# Side chains at a minibinder interface

The target was an alkaline shock protein-related protein from Deinococcus.

Target sequence: MATPEVDISKSVLLDIAATTLEGIEGTEIAAAPLKMGEVIRNQPGSRRPRALRVTREGQDVTVDLGLNVDYGRNLLAVSQQAQRAVRENIELMTGLKVRAVNVAVQGVCLPRGQAS

Starting minibinder sequence: PSPERMAEYMRIARRMIARALGKEPDEVNIVDVRIELDDPELDITALWIEVELPSGEIVGFLLIFYPDGTVRVSMYRN

Here is the predicted structure of the unmutated complex.
Amino acid sequence: MATPEVDISKSVLLDIAATTLEGIEGTEIAAAPLKMGEVIRNQPGSRRPRALRVTREGQDVTVDLGLNVDYGRNLLAVSQQAQRAVRENIELMTGLKVRAVNVAVQGVCLPRGQAS
Amino acid sequence: PSPERMAEYMRIARRMIARALGKEPDEVNIVDVRIELDDPELDITALWIEVELPSGEIVGFLLIFYPDGTVRVSMYRN
């Protein structure tokens, strides 16, 4: 028995999620999360895969995504917007159930002098 | 980090977390703090802070304090 919906569904699900996120102003899909040691080494310009992963268990889908968000935005509100939009578009376009959309929102570094 | 530096980091962290959540600092319910990195040679400290929202959701924050005064904040939600 082949598993064709695994191949088609995963690539389609990634495309739906990515396109959905591109429509949310003030955000971008982050590079895959770094471990603490990798962040400290400060490897600017490093090519990394996108922080966007889809896992499917039967008819259930889990999405893991990382976002960079413009400084000054309400991160909780932006993450909720991203979660809702990705869930709604995946379910609308595929009929699958989204069990979770797990979001890592990385704020920007504060400029120096941003004390207290 | 020294107790004095830790107190300063927590004050900064609470303010930045409050801004990220759209709340006042006294509305931030910190329920756990861990030091993920304390590197005295690089003068870098990384803190993992968990905040409980009124809904009961626990939201994680990673704050990295750099020697130039820059603070990087990340928020993690399930």
């Amino acid at each position: 028995m082949a598993t064709p919906e695994v191949d088609i569904s995963k690539s389609v699900l990634l495309d739906i999620a990515a396109t959905t996120l591109e429509g949310i102003e003030g955000t971008e899909i982050a590079a895959a999360p770094l471990k603490m040691g990798e962040v400290i080494r400060n490897q600017p310009g490093s090519r990394r895969p996108r922080a966007l992963r889809v896992t499917r268990e039967g008819q259930d889908v889990t999405v893991d995504l990382g976002l960079n968000v413009d400084y000054g935005r309400n991160l909780l509100a932006v993450s909720q917007q991203a979660q809702r939009a990705v869930r709604e578009n995946i379910e609308l376009m595929t009929g699958l159930k989204v069990r979770a959309v797990n979001v890592a929102v990385q704020g920007v570094c504060l400029p120096r002098g941003q004390a207290s | 980090p020294s107790p004095e530096r830790m107190a300063e980091y927590m004050r900064i962290a609470r303010r930045m977390i409050a801004r990220a959540l759209g709340k006042e600092p006294d509305e931030v319910n910190i329920v756990d703090v861990r030091i993920e990195l304390d590197d005295p040679e690089l003068d870098i400290t990384a803190l993992w802070i968990e905040v409980e929202l009124p809904s009961g959701e626990i939201v994680g924050f990673l704050l990295i304090f750099y020697p130039d005064g820059t603070v990087r904040v990340s928020m993690y939600r399930n």

All structures and binding effects described here were computed rather than measured, and only experiments could confirm them.

## The binder's fourth strand

The first design, R77I, was predicted to be very helpful. In the binder's fourth strand, arginine had rested against target L76 and hydrogen-bonded to target S79 and Q83. Isoleucine packed against all three helix residues and kept the backbone bond to target V103, while new hydrogen bonds joined binder L21 to target N74 and binder V73 to target V108. A compact hydrophobic side chain apparently suited this helix face better than a long, charged one. This design became the reference.

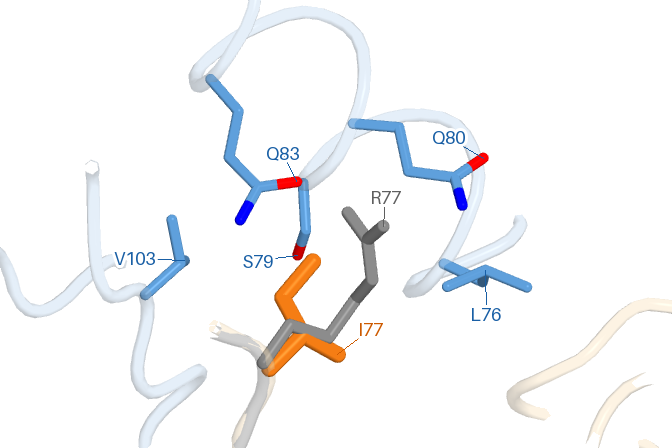
R77I beside target L76, S79, Q80, Q83 and V103, with the old side chain gray, the new one orange and target residues blue. Only one of the repeated predictions is pictured each time, with dashes for its possible hydrogen bonds; the text counts only contacts that most of the models share.

Pairing E36M with Y76W was predicted to be harmful. In the binder's first strand, methionine only grazed target M36, against which the glutamate had packed. Tryptophan met target A104 just as tyrosine had, so its larger ring found no new partner. Either replacement could have been responsible.

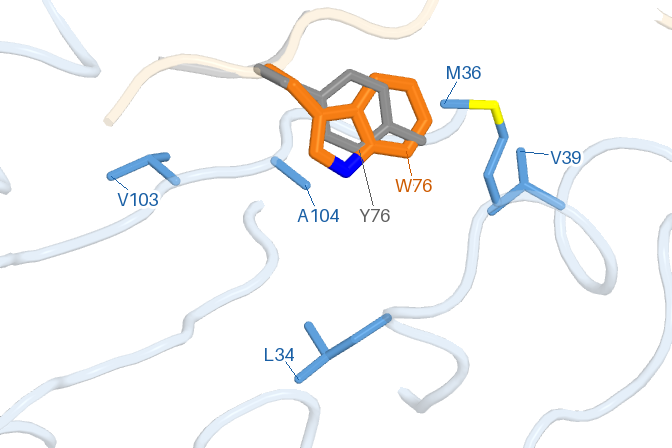
Y76W with target L34, M36, V39, V103 and A104.

For I77P, the prediction was very harmful. Isoleucine had both touched the target helix and bonded to the backbone of target V103, but the proline design could not be placed reliably. Proline lacks an amide hydrogen and restricts the backbone, so it plausibly disrupted the strand pairing.

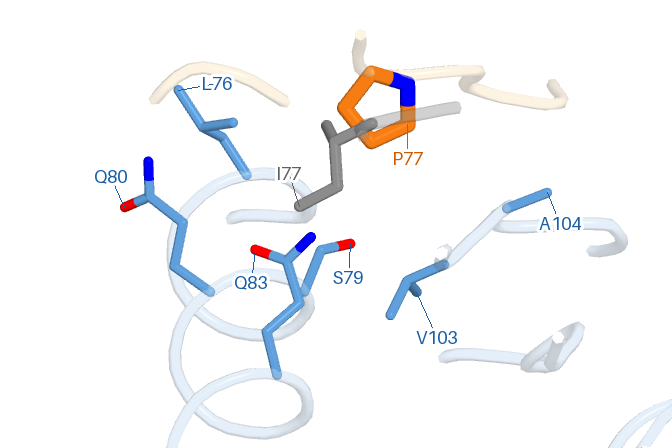
I77P with target L76, S79, Q83, V103 and A104.

M75L also came out as very harmful in the prediction. The binder's methionine had reached target L75, L76 and V105. Leucine kept the backbone bond to V105 but no longer packed against it, and the bond between binder V73 and target V108 disappeared. The longer, unbranched methionine seemed better able to span the target's helix and strand.

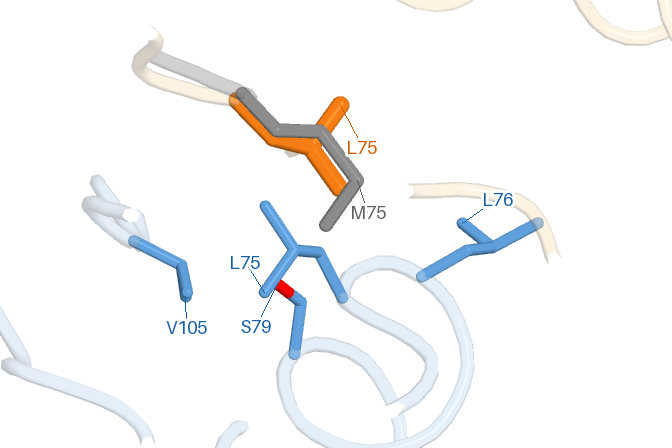
M75L with target L75, L76, S79 and V105.

## The face of the binder's sheet

L62F, in the third strand, was predicted to be harmless, leaving the design about level with the reference. Leucine had touched target M36, and phenylalanine extended to target I40 as well. The added contact brought no evident benefit, and the replacement was not kept.

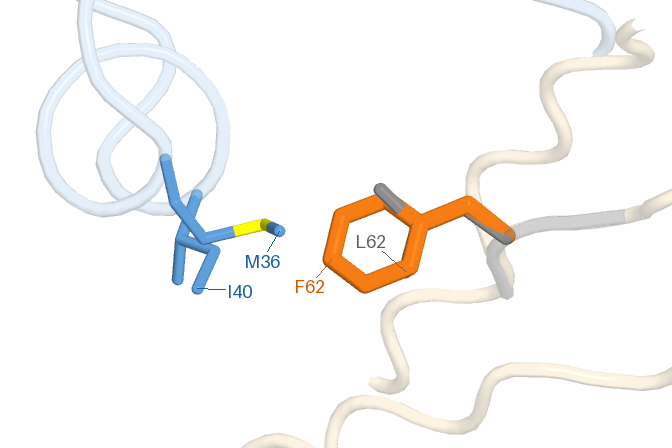
L62F with target M36 and I40.

The design carrying A46E and Y76L was predicted to be harmful. Alanine in the second strand had sat against target I40, whereas glutamate found no stable partner. The new leucine contacted target M36 instead of target A104. Binder S74 also picked up target M36, but binder L62 lost it and binder I64 lost target I40. A charge beside this hydrophobic patch may have been unfavorable, although neither replacement was tested alone.

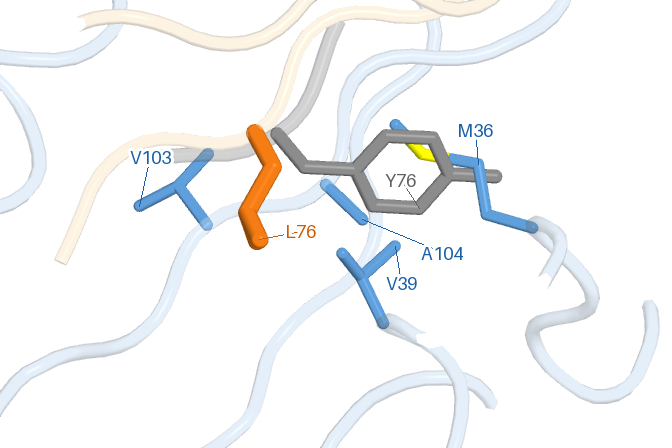
Y76L with target M36, V39, V103 and A104.

## Along the target helix from L75 to Q83

Together, A20G and M75A were predicted to be very harmful. A20, in the binder's first helix, had touched target L75 and made backbone bonds to target L75 and L76; glycine retained only the bond to L75. Alanine at binder position 75 kept its backbone pairing and its contact with target L75, but its side chain fell short of target L76 and V105. Binder I77 also lost target Q83, while binder M16 gained target C109. Both truncations removed hydrophobic packing, so both may have contributed.

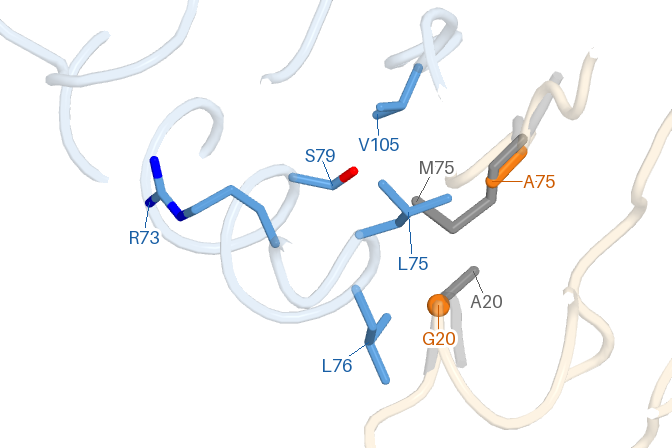
M75A and A20G with target R73, L75, L76, S79 and V105.

I77A was a harmful replacement by prediction. The backbone bond to target V103 survived, but the packing against target L76, S79 and Q83 was gone. A new hydrogen bond from binder R72 to the backbone of target V39 evidently did not compensate. Isoleucine therefore seemed to offer more than simply the removal of arginine's charge.

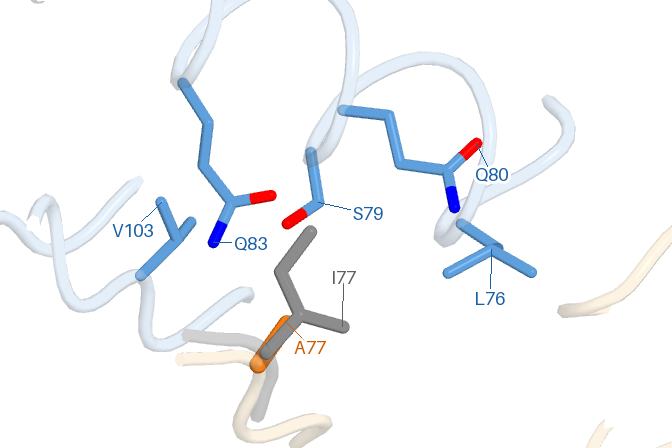
I77A with target L76, S79, Q80, Q83 and V103.

I77H was likewise predicted to be harmful. Histidine kept the backbone pairing, touched target L76, S79 and Q80, and hydrogen-bonded to S79. However, it gave up target Q83, and the bond from binder V73 to target V108 was lost. As with arginine, a polar bond to this helix appeared to be worth less than isoleucine's fit.

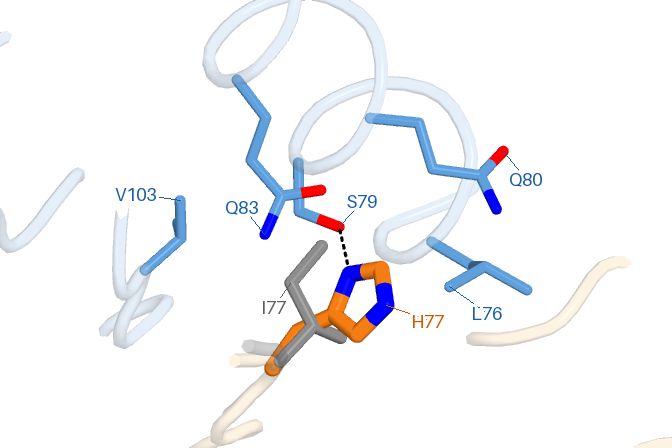
I77H with target L76, S79, Q80, Q83 and V103.

Combining G22N with L53F was predicted to be very harmful. Binder loop position 22 only brushed target N74 before and after. In the second strand, phenylalanine scarcely reached target L76, where leucine had packed. Binder L21 lost its hold on target N74 and L76, and binder A20 lost its backbone bond to target L75. The added bulk of either replacement may have displaced the end of the binder's helix.

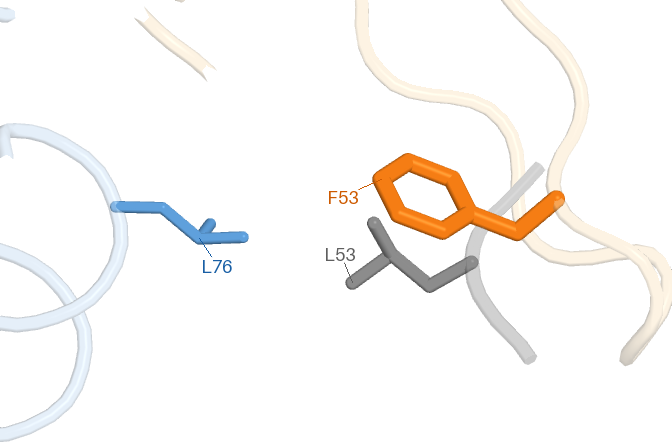
L53F with target L76.

D43N with M75L gave a design predicted to be harmful. Binder position 43 had no lasting contact in either form, and leucine again lost methionine's packing against target V105. The penalty was milder than for M75L alone, and the bond from binder V73 to target V108 survived, but no contact at position 43 explained why.

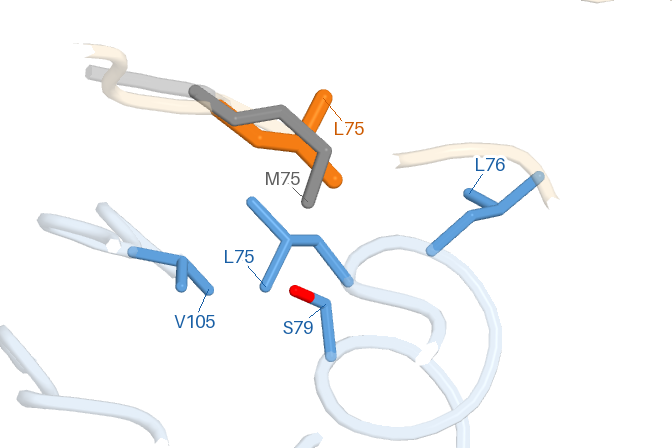
M75L with target L75, L76, S79 and V105.

On its own, G22V was predicted to be harmful. Valine made fuller contact with target N74 than glycine had, yet binder L21 lost its hydrogen bond to that residue. The backbone bonds from binder V71 and V73 to target L110 and V108 also vanished. Glycine may have allowed a loop conformation that seated the binder well.

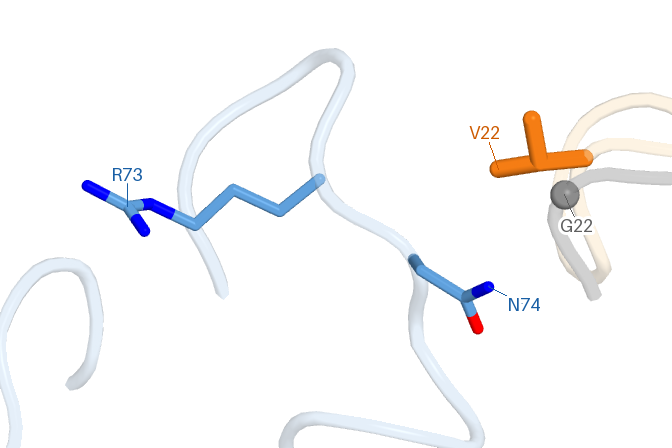
G22V with target R73 and N74.

## The paired strands and their flanks

The prediction for Y9F with N78V was harmful. Binder position 9 made no consistent target contact with either ring. At the binder's C terminus, valine preserved the backbone hydrogen bond to target Q83 but could not reproduce asparagine's bond to target N102. That loss was the likelier cause, though it was not isolated.

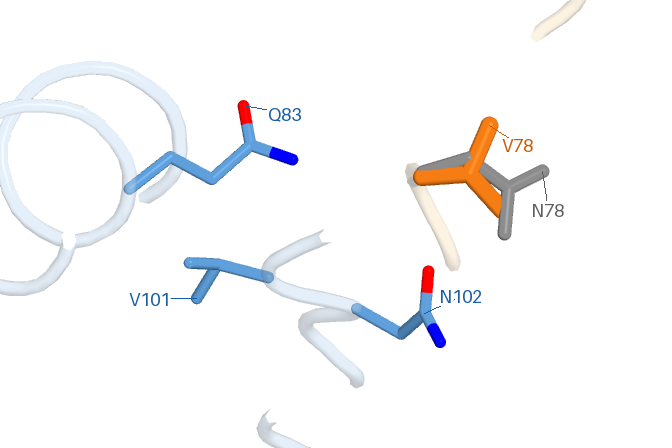
N78V with target Q83, V101 and N102.

E57Q and V73L together were predicted to be helpful. Binder position 57 still only skimmed target Q80, and binder position 73 kept its backbone bond to target V108. The contacts thus did not explain the gain or assign it to either replacement. This design became the reference, carrying both forward alongside R77I.

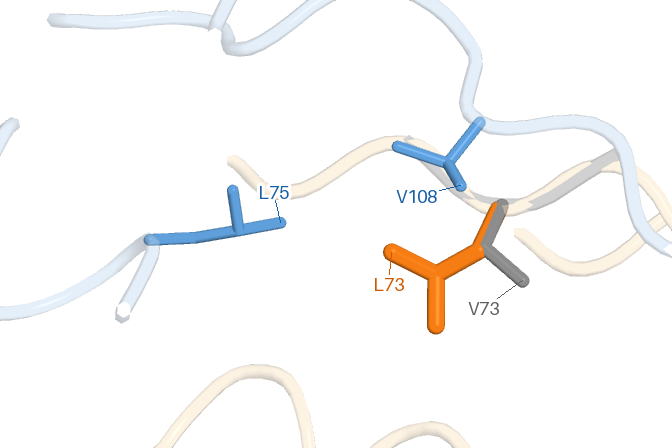
V73L with target L75 and V108.

Against that reference, R72E with I77R was predicted to be very harmful. Glutamate at binder position 72 held on to target G107 and C109 but lost target V39. Isoleucine at 77, which in this reference lay against target Q83 and V103, gave way to an arginine that touched target L76 and S79 and hydrogen-bonded to Q83. Binder L21 lost its bond to target N74, and binder L37 lost target I40. The result agreed with the earlier preference for isoleucine, though the charge reversal at 72 may have added to it.

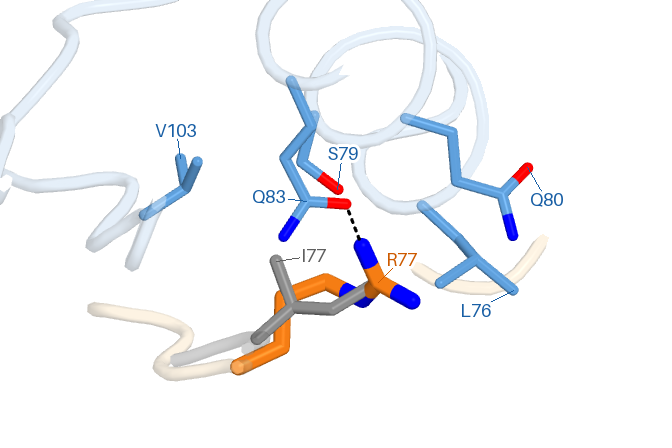
I77R with target L76, S79, Q80, Q83 and V103.

L21I with L73M was predicted to be harmless, with essentially no net change. Isoleucine reproduced leucine's contacts with target N74 and L76. Methionine added packing against target V108 to the existing backbone bond, while binder R72 slipped off target G107. These conservative replacements appeared tolerable together but were not carried forward.

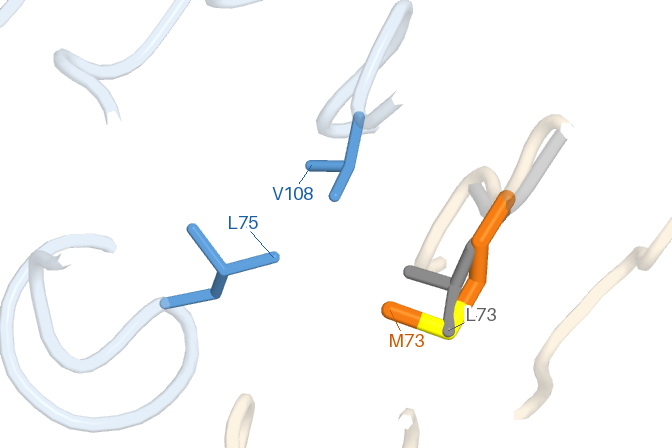
L73M with target L75 and V108.

M75L, made alone in this reference, was again predicted to be harmful. This time leucine kept target L75 and V105 but lost target L76. New contacts from binder R19 to target Y71 and from binder Q57 to target Q80 did not make up the difference. In each design that carried it, leucine covered only part of the surface that methionine spanned.

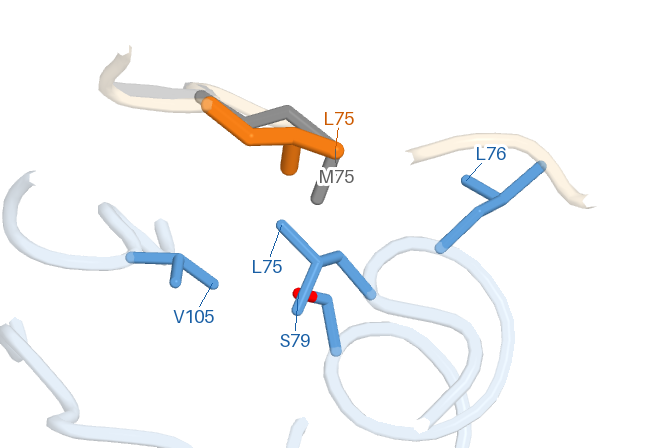
M75L with target L75, L76, S79 and V105.

The combination of E8F and L73F was predicted to be harmful. Binder position 8 had no persistent target contact either way. Phenylalanine at 73 leaned on target L75 but lost the backbone bond to target V108. Binder V71 also came unpaired from target L110 and binder R72 lost target G107, although binder R19 gained target Y71. The ring at 73 may have pried the strands apart, but a role for E8F could not be excluded.

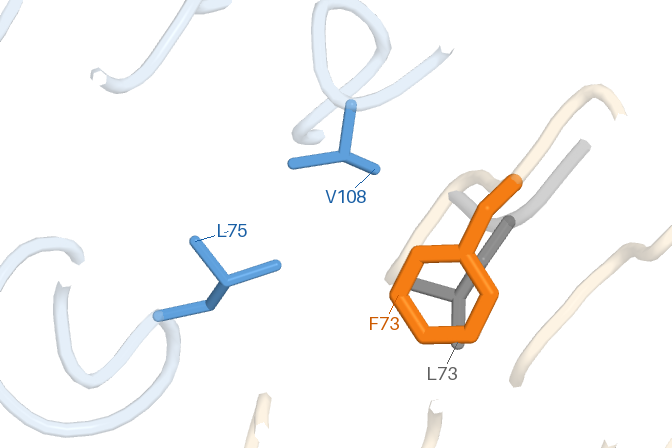
L73F with target L75 and V108.

## The interface as a whole

The best design carried E57Q, V73L and R77I. It was predicted to be far better than the start, and its interface was modelled with confidence.

Final sequence: PSPERMAEYMRIARRMIARALGKEPDEVNIVDVRIELDDPELDITALWIEVELPSGQIVGFLLIFYPDGTVRLSMYIN

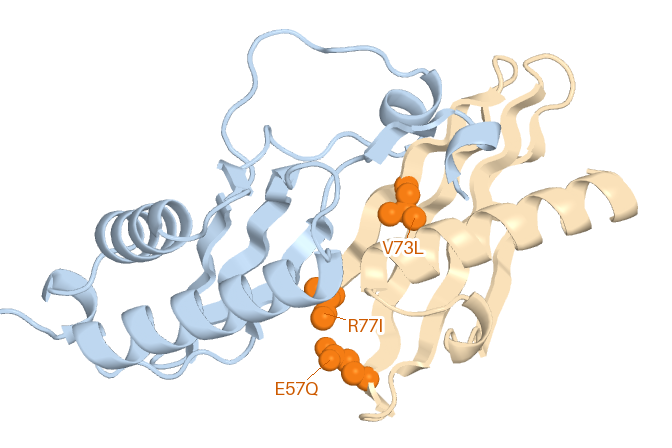
The final complex, with the target pale blue, the binder pale orange and side chains that differ from the start as orange spheres.

The predictions favored a binder strand paired along the target's own, with binder positions 71, 73, 75 and 77 bonded to the backbones of target L110, V108, V105 and V103. The clearest side-chain preferences were methionine at 75, bridging the target's helix and strand, and isoleucine at 77. Paired replacements pointed less firmly to leucine or methionine at 73, arginine at 72, tyrosine at 76 and asparagine at 78.

On one flank, the favored designs held target N74, L75 and L76 with binder A20, an aliphatic residue at 21 and L53, and kept glycine at 22. On the other, a largely hydrophobic sheet face, including binder L37, L62 and I64, covered target M36, V39 and I40.

The predictions argued against proline, alanine or large polar residues at binder position 77, shorter side chains at 75 and valine at 22. More tentatively, they disfavored aromatic rings at 53 and 73, glycine at 20 and a charge at 46. Added contacts generally did not pay when they came at the expense of backbone hydrogen bonds.